Scientist: The target is DASH complex subunit dad3 from Schizosaccharomyces pombe.

Its sequence is: MSLEEKRALQNQILAEYANLASNLETLVKVLQDMVYNPSNNILDSLRDLEKEVGLVYTLYKASVWAILADLENNQEGKSGMFQDES

The starting minibinder is: MAETLRYLRERKRIARKLLRKLRKLLKSSPDKKRIKKLIKAVENFYDSVVKAMEKFIEYLKAIMGPEAAAAFVAAN

Folding the sequences together gives this model.
């Protein structure tokens, strides 16, 4: 597999994570709206899930950065280090 | 890599649990429009988790080979 093909797969993974984050944000907003405007007793049982989903969203961003670092290290191979660290 | 796979599996499991609870609620709730909207949102999240998992596994196969990737996935 060429370096270009490997990088394309990495970019596709990142794109799927971005889509995942967007869908998670939408889910959180819809769930919060239902919990804030309770029309039935079942929404109280969903409140634990709202907290759990919100925590998942918060930790998602940290996981993305860790994944990016891991993928970059694996591809880089530890050579050609010309100070491109931002 | 093991953390990424476990993370995605956990999100998948949570989404499945939410769907089961919401589909049950849909049958007994008078607020069907809002519950259907929530189900759709959970389904979209679930699909994106599955797609992310599939792409991650595809990446693993590319970097370590199909047999090694399968063993890694089974171990984690």
């Amino acid at each position: 597999m060429s370096l270009e093909e490997k990088r394309a797969l990495q970019n596709q993974i990142l794109a799927e994570y971005a889509n995942l984050a967007s869908n998670l944000e939408t889910l959180v907003k819809v769930l919060q709206d239902m919990v804030y405007n309770p029309s039935n007793n079942i929404l109280d049982s969903l409140r634990d899930l709202e907290k759990e989903v919100g925590l998942v969203y918060t930790l998602y961003k940290a996981s993305v950065w860790a994944i990016l670092a891991d993928l970059e290290n694996n591809q880089e191979g530890k050579s050609g280090m010309f100070q491109d660290e931002s | 890599m093991a953390e990424t796979l476990r993370y995605l599996r956990e999100r998948k499991r949570i989404a499945r649990k939410l769907l089961r609870k919401l589909r049950k609620l849909l049958k007994s709730s008078p607020d069907k429009k809002r519950i259907k909207k929530l189900i759709k949102a959970v389904e979209n999240f679930y699909d994106s988790v599955v797609k992310a998992m599939e792409k991650f596994i595809e990446y693993l196969k590319a970097i370590m080979g199909p047999e090694a990737a399968a063993a890694f996935v089974a171990a984690n």

All structures and binding outcomes here are computed predictions, not measurements.

What does T4L, in the binder's first helix, do?

Colleague: It is predicted to impair binding severely. T4 rests against target I67, and with leucine the binder cannot be placed reliably. The larger side chain may not fit there.

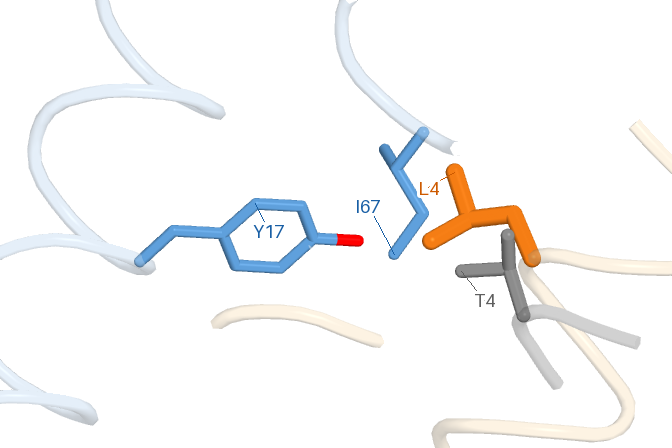
T4L is shown near target Y17 and I67, with the old side chain gray, the new one orange and target residues blue. These views use one predicted model apiece and draw its polar contacts as dashes; the text follows the consensus of the predictions, so the two can differ.

Scientist: What about L8Y/I63V, one replacement in each helix?

Colleague: It ranks far higher and becomes the running best. Y8 keeps leucine's contact with target Y17 and also reaches L20, while V63 settles against target N74, which isoleucine only grazes. The ring may cover more hydrophobic surface, but either replacement could be responsible.

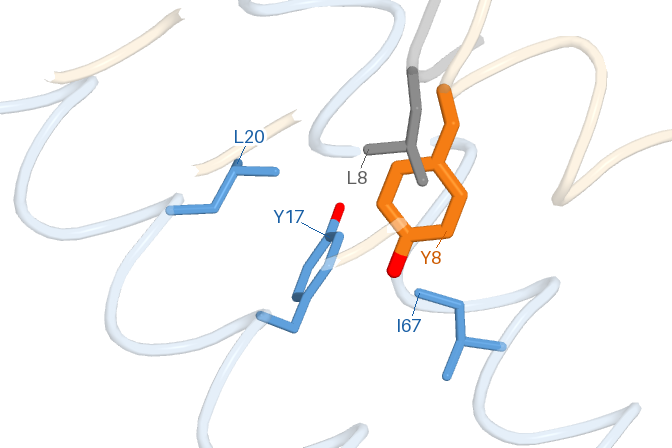
L8Y is shown with target Y17, L20 and I67.

Scientist: And F45L/S48W/A52R, along the second helix?

Colleague: That is expected to hurt badly, and no dependable complex emerges. F45 normally sits among target L20, L24, L27 and V56, with S48 hydrogen-bonding to target N23 and A52 touching E16. Removing the ring while adding bulk nearby probably disrupts this fit.

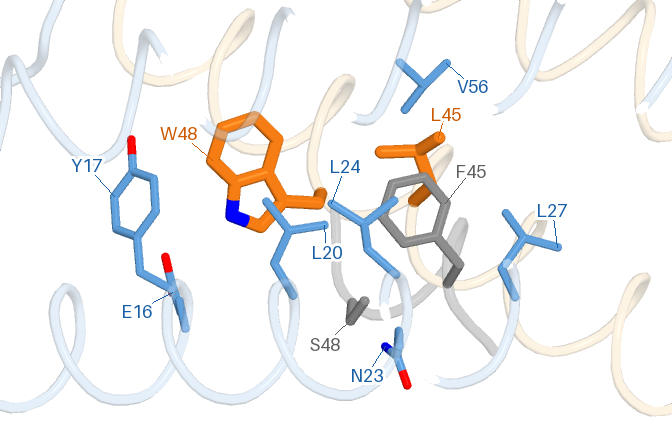
F45L and S48W appear with target L20, N23, L24, L27 and V56.

Scientist: How does R34D, early in the second helix, fare?

Colleague: It ranks far lower. Both residues touch target M34, but aspartate loses arginine's hydrogen bond to the target N37 backbone. A short, acidic side chain presumably cannot stand in for a long hydrogen-bond donor.

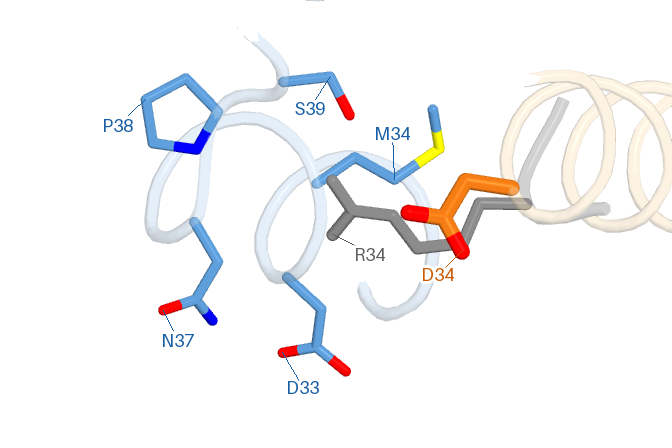
R34D is shown with target M34, N37 and S39.

Scientist: What happens with M1F/Y7K, near the binder's N-terminus?

Colleague: It is predicted to be very damaging, leaving the binding arrangement uncertain. In the running best, M1 contacts target D70, and Y7 lies across target L59, A62, S63 and A66. Lysine may cover that mostly nonpolar patch poorly, though the trial doesn't separate the replacements.

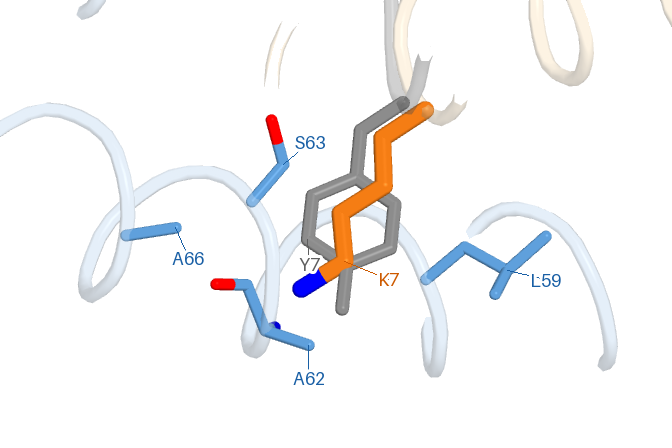
Y7K appears with target L59, A62, S63 and A66.

Scientist: And Y59N, late in the second helix?

Colleague: It is expected to hurt greatly. Tyrosine hydrogen-bonds to target Q10 and contacts I13, L71 and N74. Asparagine touches target L9 and I13 and bonds to N74, but loses Q10 and L71. It is probably too small and polar for this site.

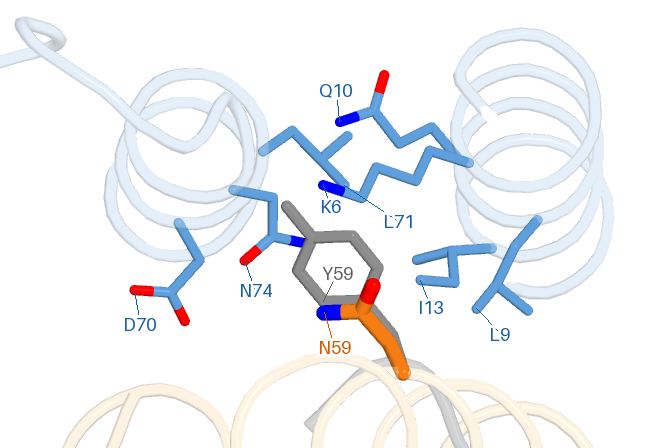
Y59N is shown with target L9, Q10, I13, L71 and N74.

Scientist: What about E58L/V63S, in the same stretch?

Colleague: That pair is predicted to be very harmful. Leucine keeps glutamate's contact with target L9, while serine trades valine's packing against target N74 for a hydrogen bond. Binder Y7 also loses target L59 and A62, so the cost may partly lie elsewhere.

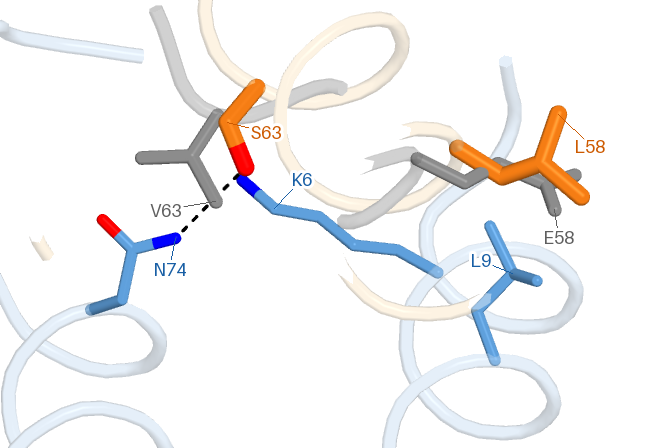
V63S and E58L appear with target K6, L9 and N74.

Scientist: What does R11M do in the first helix?

Colleague: It is predicted to improve binding and joins the running best. Arginine hydrogen-bonds to target Y17 and S63 and touches V56 and L59. Methionine gives up those bonds and lies against target L59 and Y60. These largely hydrophobic surroundings may suit a flexible, uncharged chain better than a charge that must shed water.

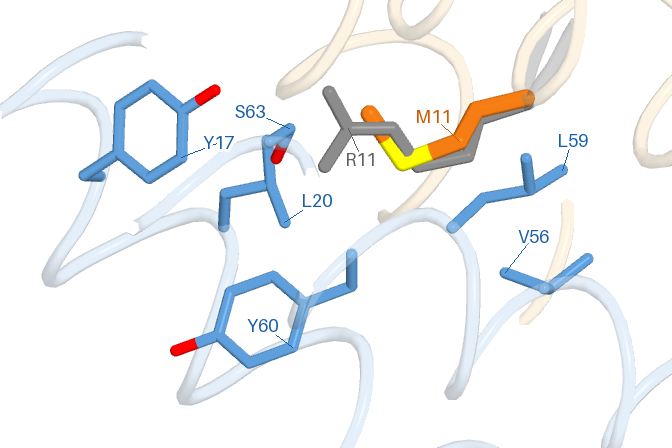
R11M is shown with target Y17, V56, L59, Y60 and S63.

Scientist: And L18I, further along that helix?

Colleague: It is predicted to be harmless, with no gain, so it isn't kept. Isoleucine retains target E52 and V53 but loses L49. Its similar size and hydrophobicity probably make it an adequate substitute.

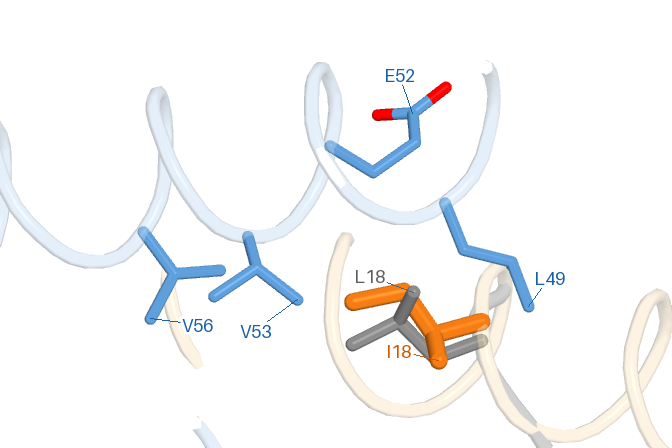
L18I appears with target L49, E52 and V53.

Scientist: How about M11R/L25W/V42L, spanning both helices?

Colleague: It ranks far lower. R11 regains its bonds to target Y17 and S63, W25 keeps target S45 but loses I42, and binder L42 still touches target L27. Undoing the favorable methionine likely contributes, and the two larger side chains may add strain.

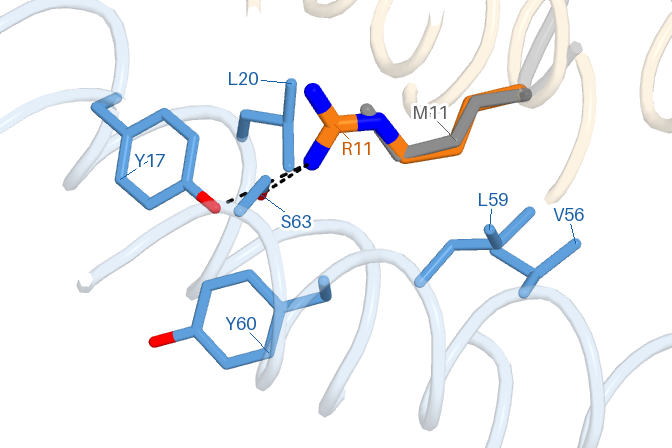
M11R is shown with target Y17, L59, Y60 and S63.

Scientist: What does Y59M give?

Colleague: It is predicted to be tolerated, leaving the running best unchanged. Methionine touches target L9 and I13, whereas tyrosine reaches K6, Q10, I13, L71 and N74. Together with the asparagine trial, this suggests that hydrophobic bulk matters more than the ring itself.

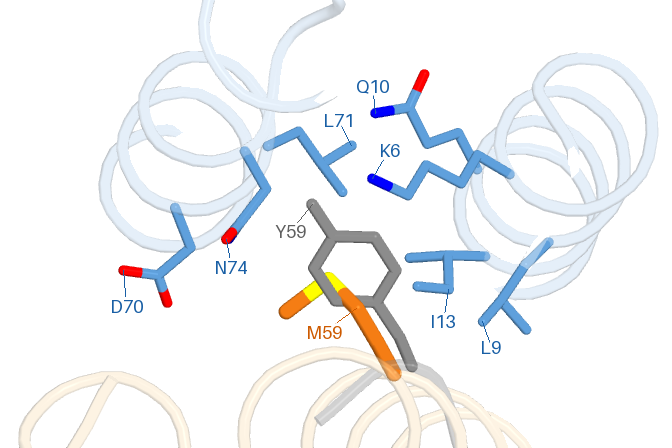
Y59M appears with target L9, Q10, I13 and L71.

Scientist: And Y8F/K21Y, both in the first helix?

Colleague: The pair ranks about level and isn't carried forward. F8 stays against target Y17 without tyrosine's hydrogen bond. Y21 exchanges lysine's salt bridges to target D48 and E52 for a hydrogen bond to D48 and broader packing against S45, D48 and L49. The gains and losses may cancel.

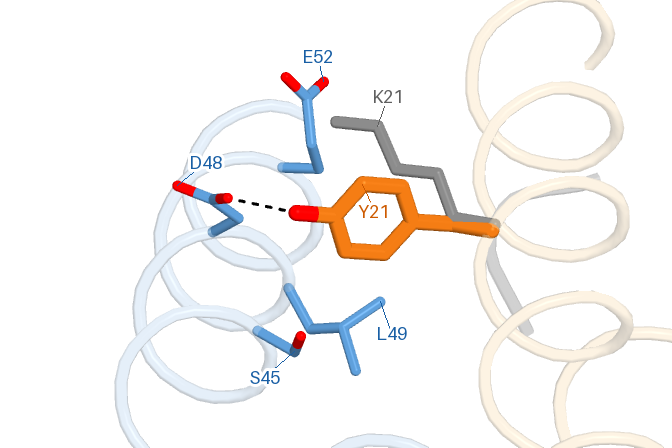
K21Y is shown with target S45, D48, L49 and E52.

Scientist: What about M1H/V42A/Y59F?

Colleague: It is predicted to impair binding. H1 preserves the contacts with target D70, but A42 scarcely reaches target L27, and F59 loses target K6 and L71. Trimming valine may loosen the hydrophobic packing, although its effect isn't isolated.

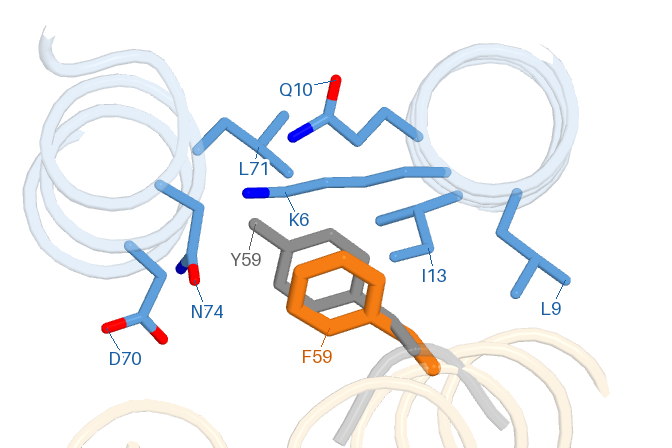
Y59F appears with target K6, Q10, I13, L71 and N74.

Scientist: How does L38Y/F45H/V63E, all in the second helix, fare?

Colleague: It is predicted to be highly damaging, with no trustworthy bound structure. L38 normally nestles against target V30, L31 and M34, and F45 against the target's leucine-rich patch, while V63 only brushes the target here. More polar side chains at the two hydrophobic sites are a plausible cause.

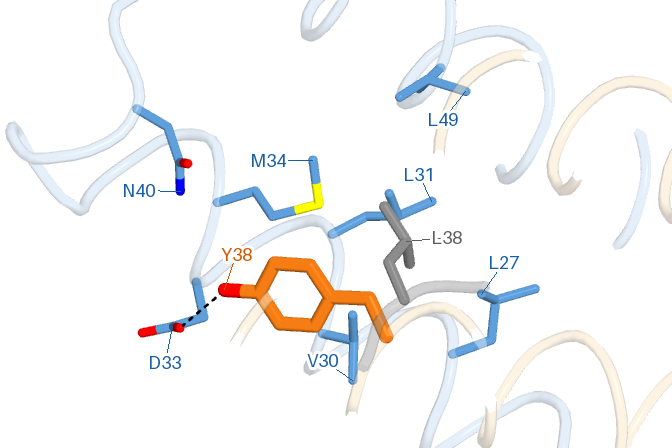
L38Y is shown with target V30, L31 and M34.

Scientist: And I14T, midway along the first helix?

Colleague: It is expected to make little difference, and isoleucine stays. Threonine keeps target V56 but loses E52 and L55, suggesting that those two contacts contribute little.

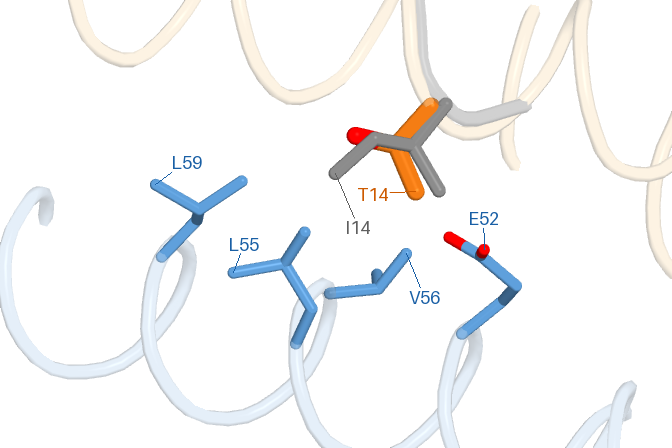
I14T appears with target E52, L55 and V56.

Scientist: What happens with L18I/K40E/A52L?

Colleague: It is expected to help slightly and becomes the running best. Binder L52 touches target E16 as well as Y17, which alanine already meets. I18 contacts target L49 and E52 but loses V53, and binder position 40 has no stable contact either way. Since L18I alone is neutral, fuller packing at position 52 is a plausible explanation, but a charge effect from K40E remains possible.

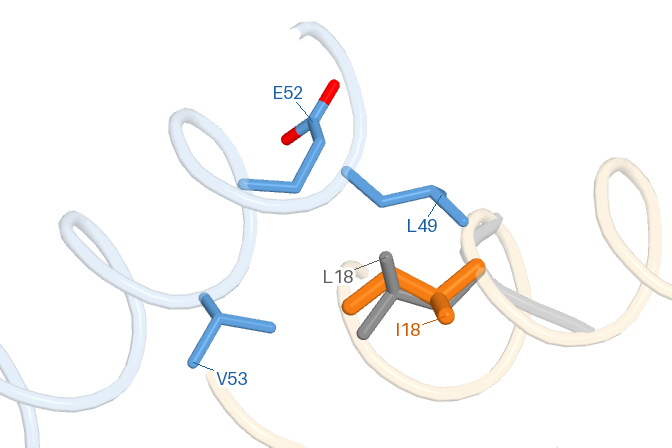
L18I is shown beside target L49, E52 and V53.

Scientist: How about T4V/F45Y/Y59F?

Colleague: It is predicted to be tolerated, without displacing the running best. V4 loses threonine's hydrogen bond to target D70 but touches A66 and I67. Y45 keeps phenylalanine's hydrophobic partners, and F59 keeps tyrosine's contacts. Each replacement roughly preserves shape, which may explain why valine fits at position 4 when leucine doesn't.

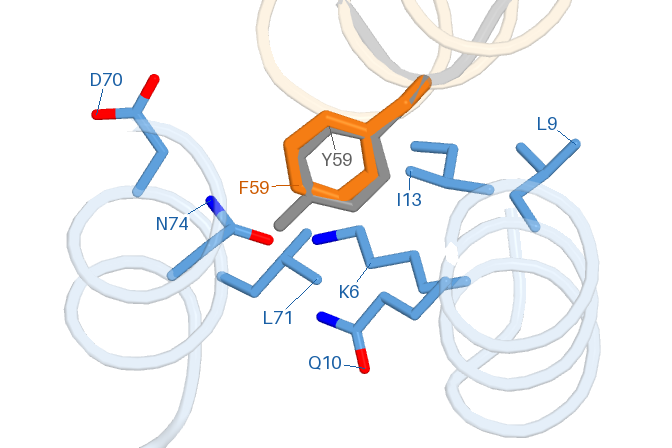
Y59F is shown with target Q10, I13, L71 and N74.

Scientist: And M1L/R34K?

Colleague: It ranks lower. L1 retains the contacts with target D70. K34 still touches target M34 but loses the bond to the N37 backbone, and binder D31 loses target S39. Positive charge alone may not replace arginine, though M1L could also contribute.

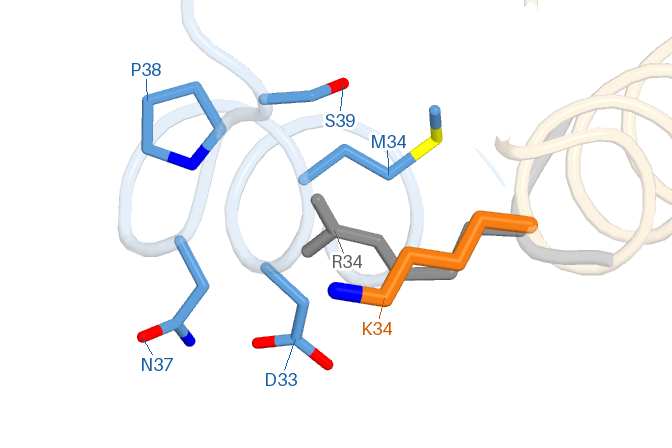
R34K appears with target M34, N37 and S39.

Scientist: Which design is best overall?

Colleague: The one carrying L8Y/R11M/L18I/K40E/A52L/I63V. It ranks far higher than the start, and its interface is predicted with confidence.

Its sequence is: MAETLRYYREMKRIARKILRKLRKLLKSSPDKKRIKKLIEAVENFYDSVVKLMEKFIEYLKAVMGPEAAAAFVAAN

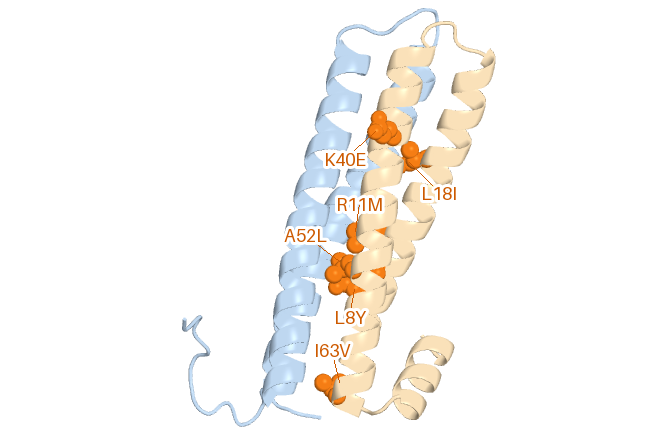
The whole final complex is shown with the target pale blue, the binder pale orange and side chains that differ from the start as orange spheres.

Scientist: So what does this target want from a binder?

Colleague: The predictions favor two helices presenting a long hydrophobic face. On the binder's first helix, that means a small, branched residue at 4, aromatic rings at 7 and 8, and methionine over arginine at 11, against target L59 and Y60. Either leucine or isoleucine serves at binder position 18, and 14 accepts threonine.

On the second helix, they favor L38, V42 and a phenylalanine or tyrosine at 45, facing the target's nonpolar stripe from L20 to M34. Binder position 59 needs hydrophobic bulk, such as tyrosine or methionine, near target I13, and 34 does best with arginine reaching the target N37 backbone. Leucine at 52 and valine at 63 belong to improved designs, but like the preferences at 7, 8, 38, 42 and 45, they rest on combined replacements.

The clearest things to avoid are leucine at 4, aspartate at 34 and asparagine at 59, each predicted to be very harmful alone. The predictions also disfavor combinations that shrink or crowd the central hydrophobic contacts, or make them more polar.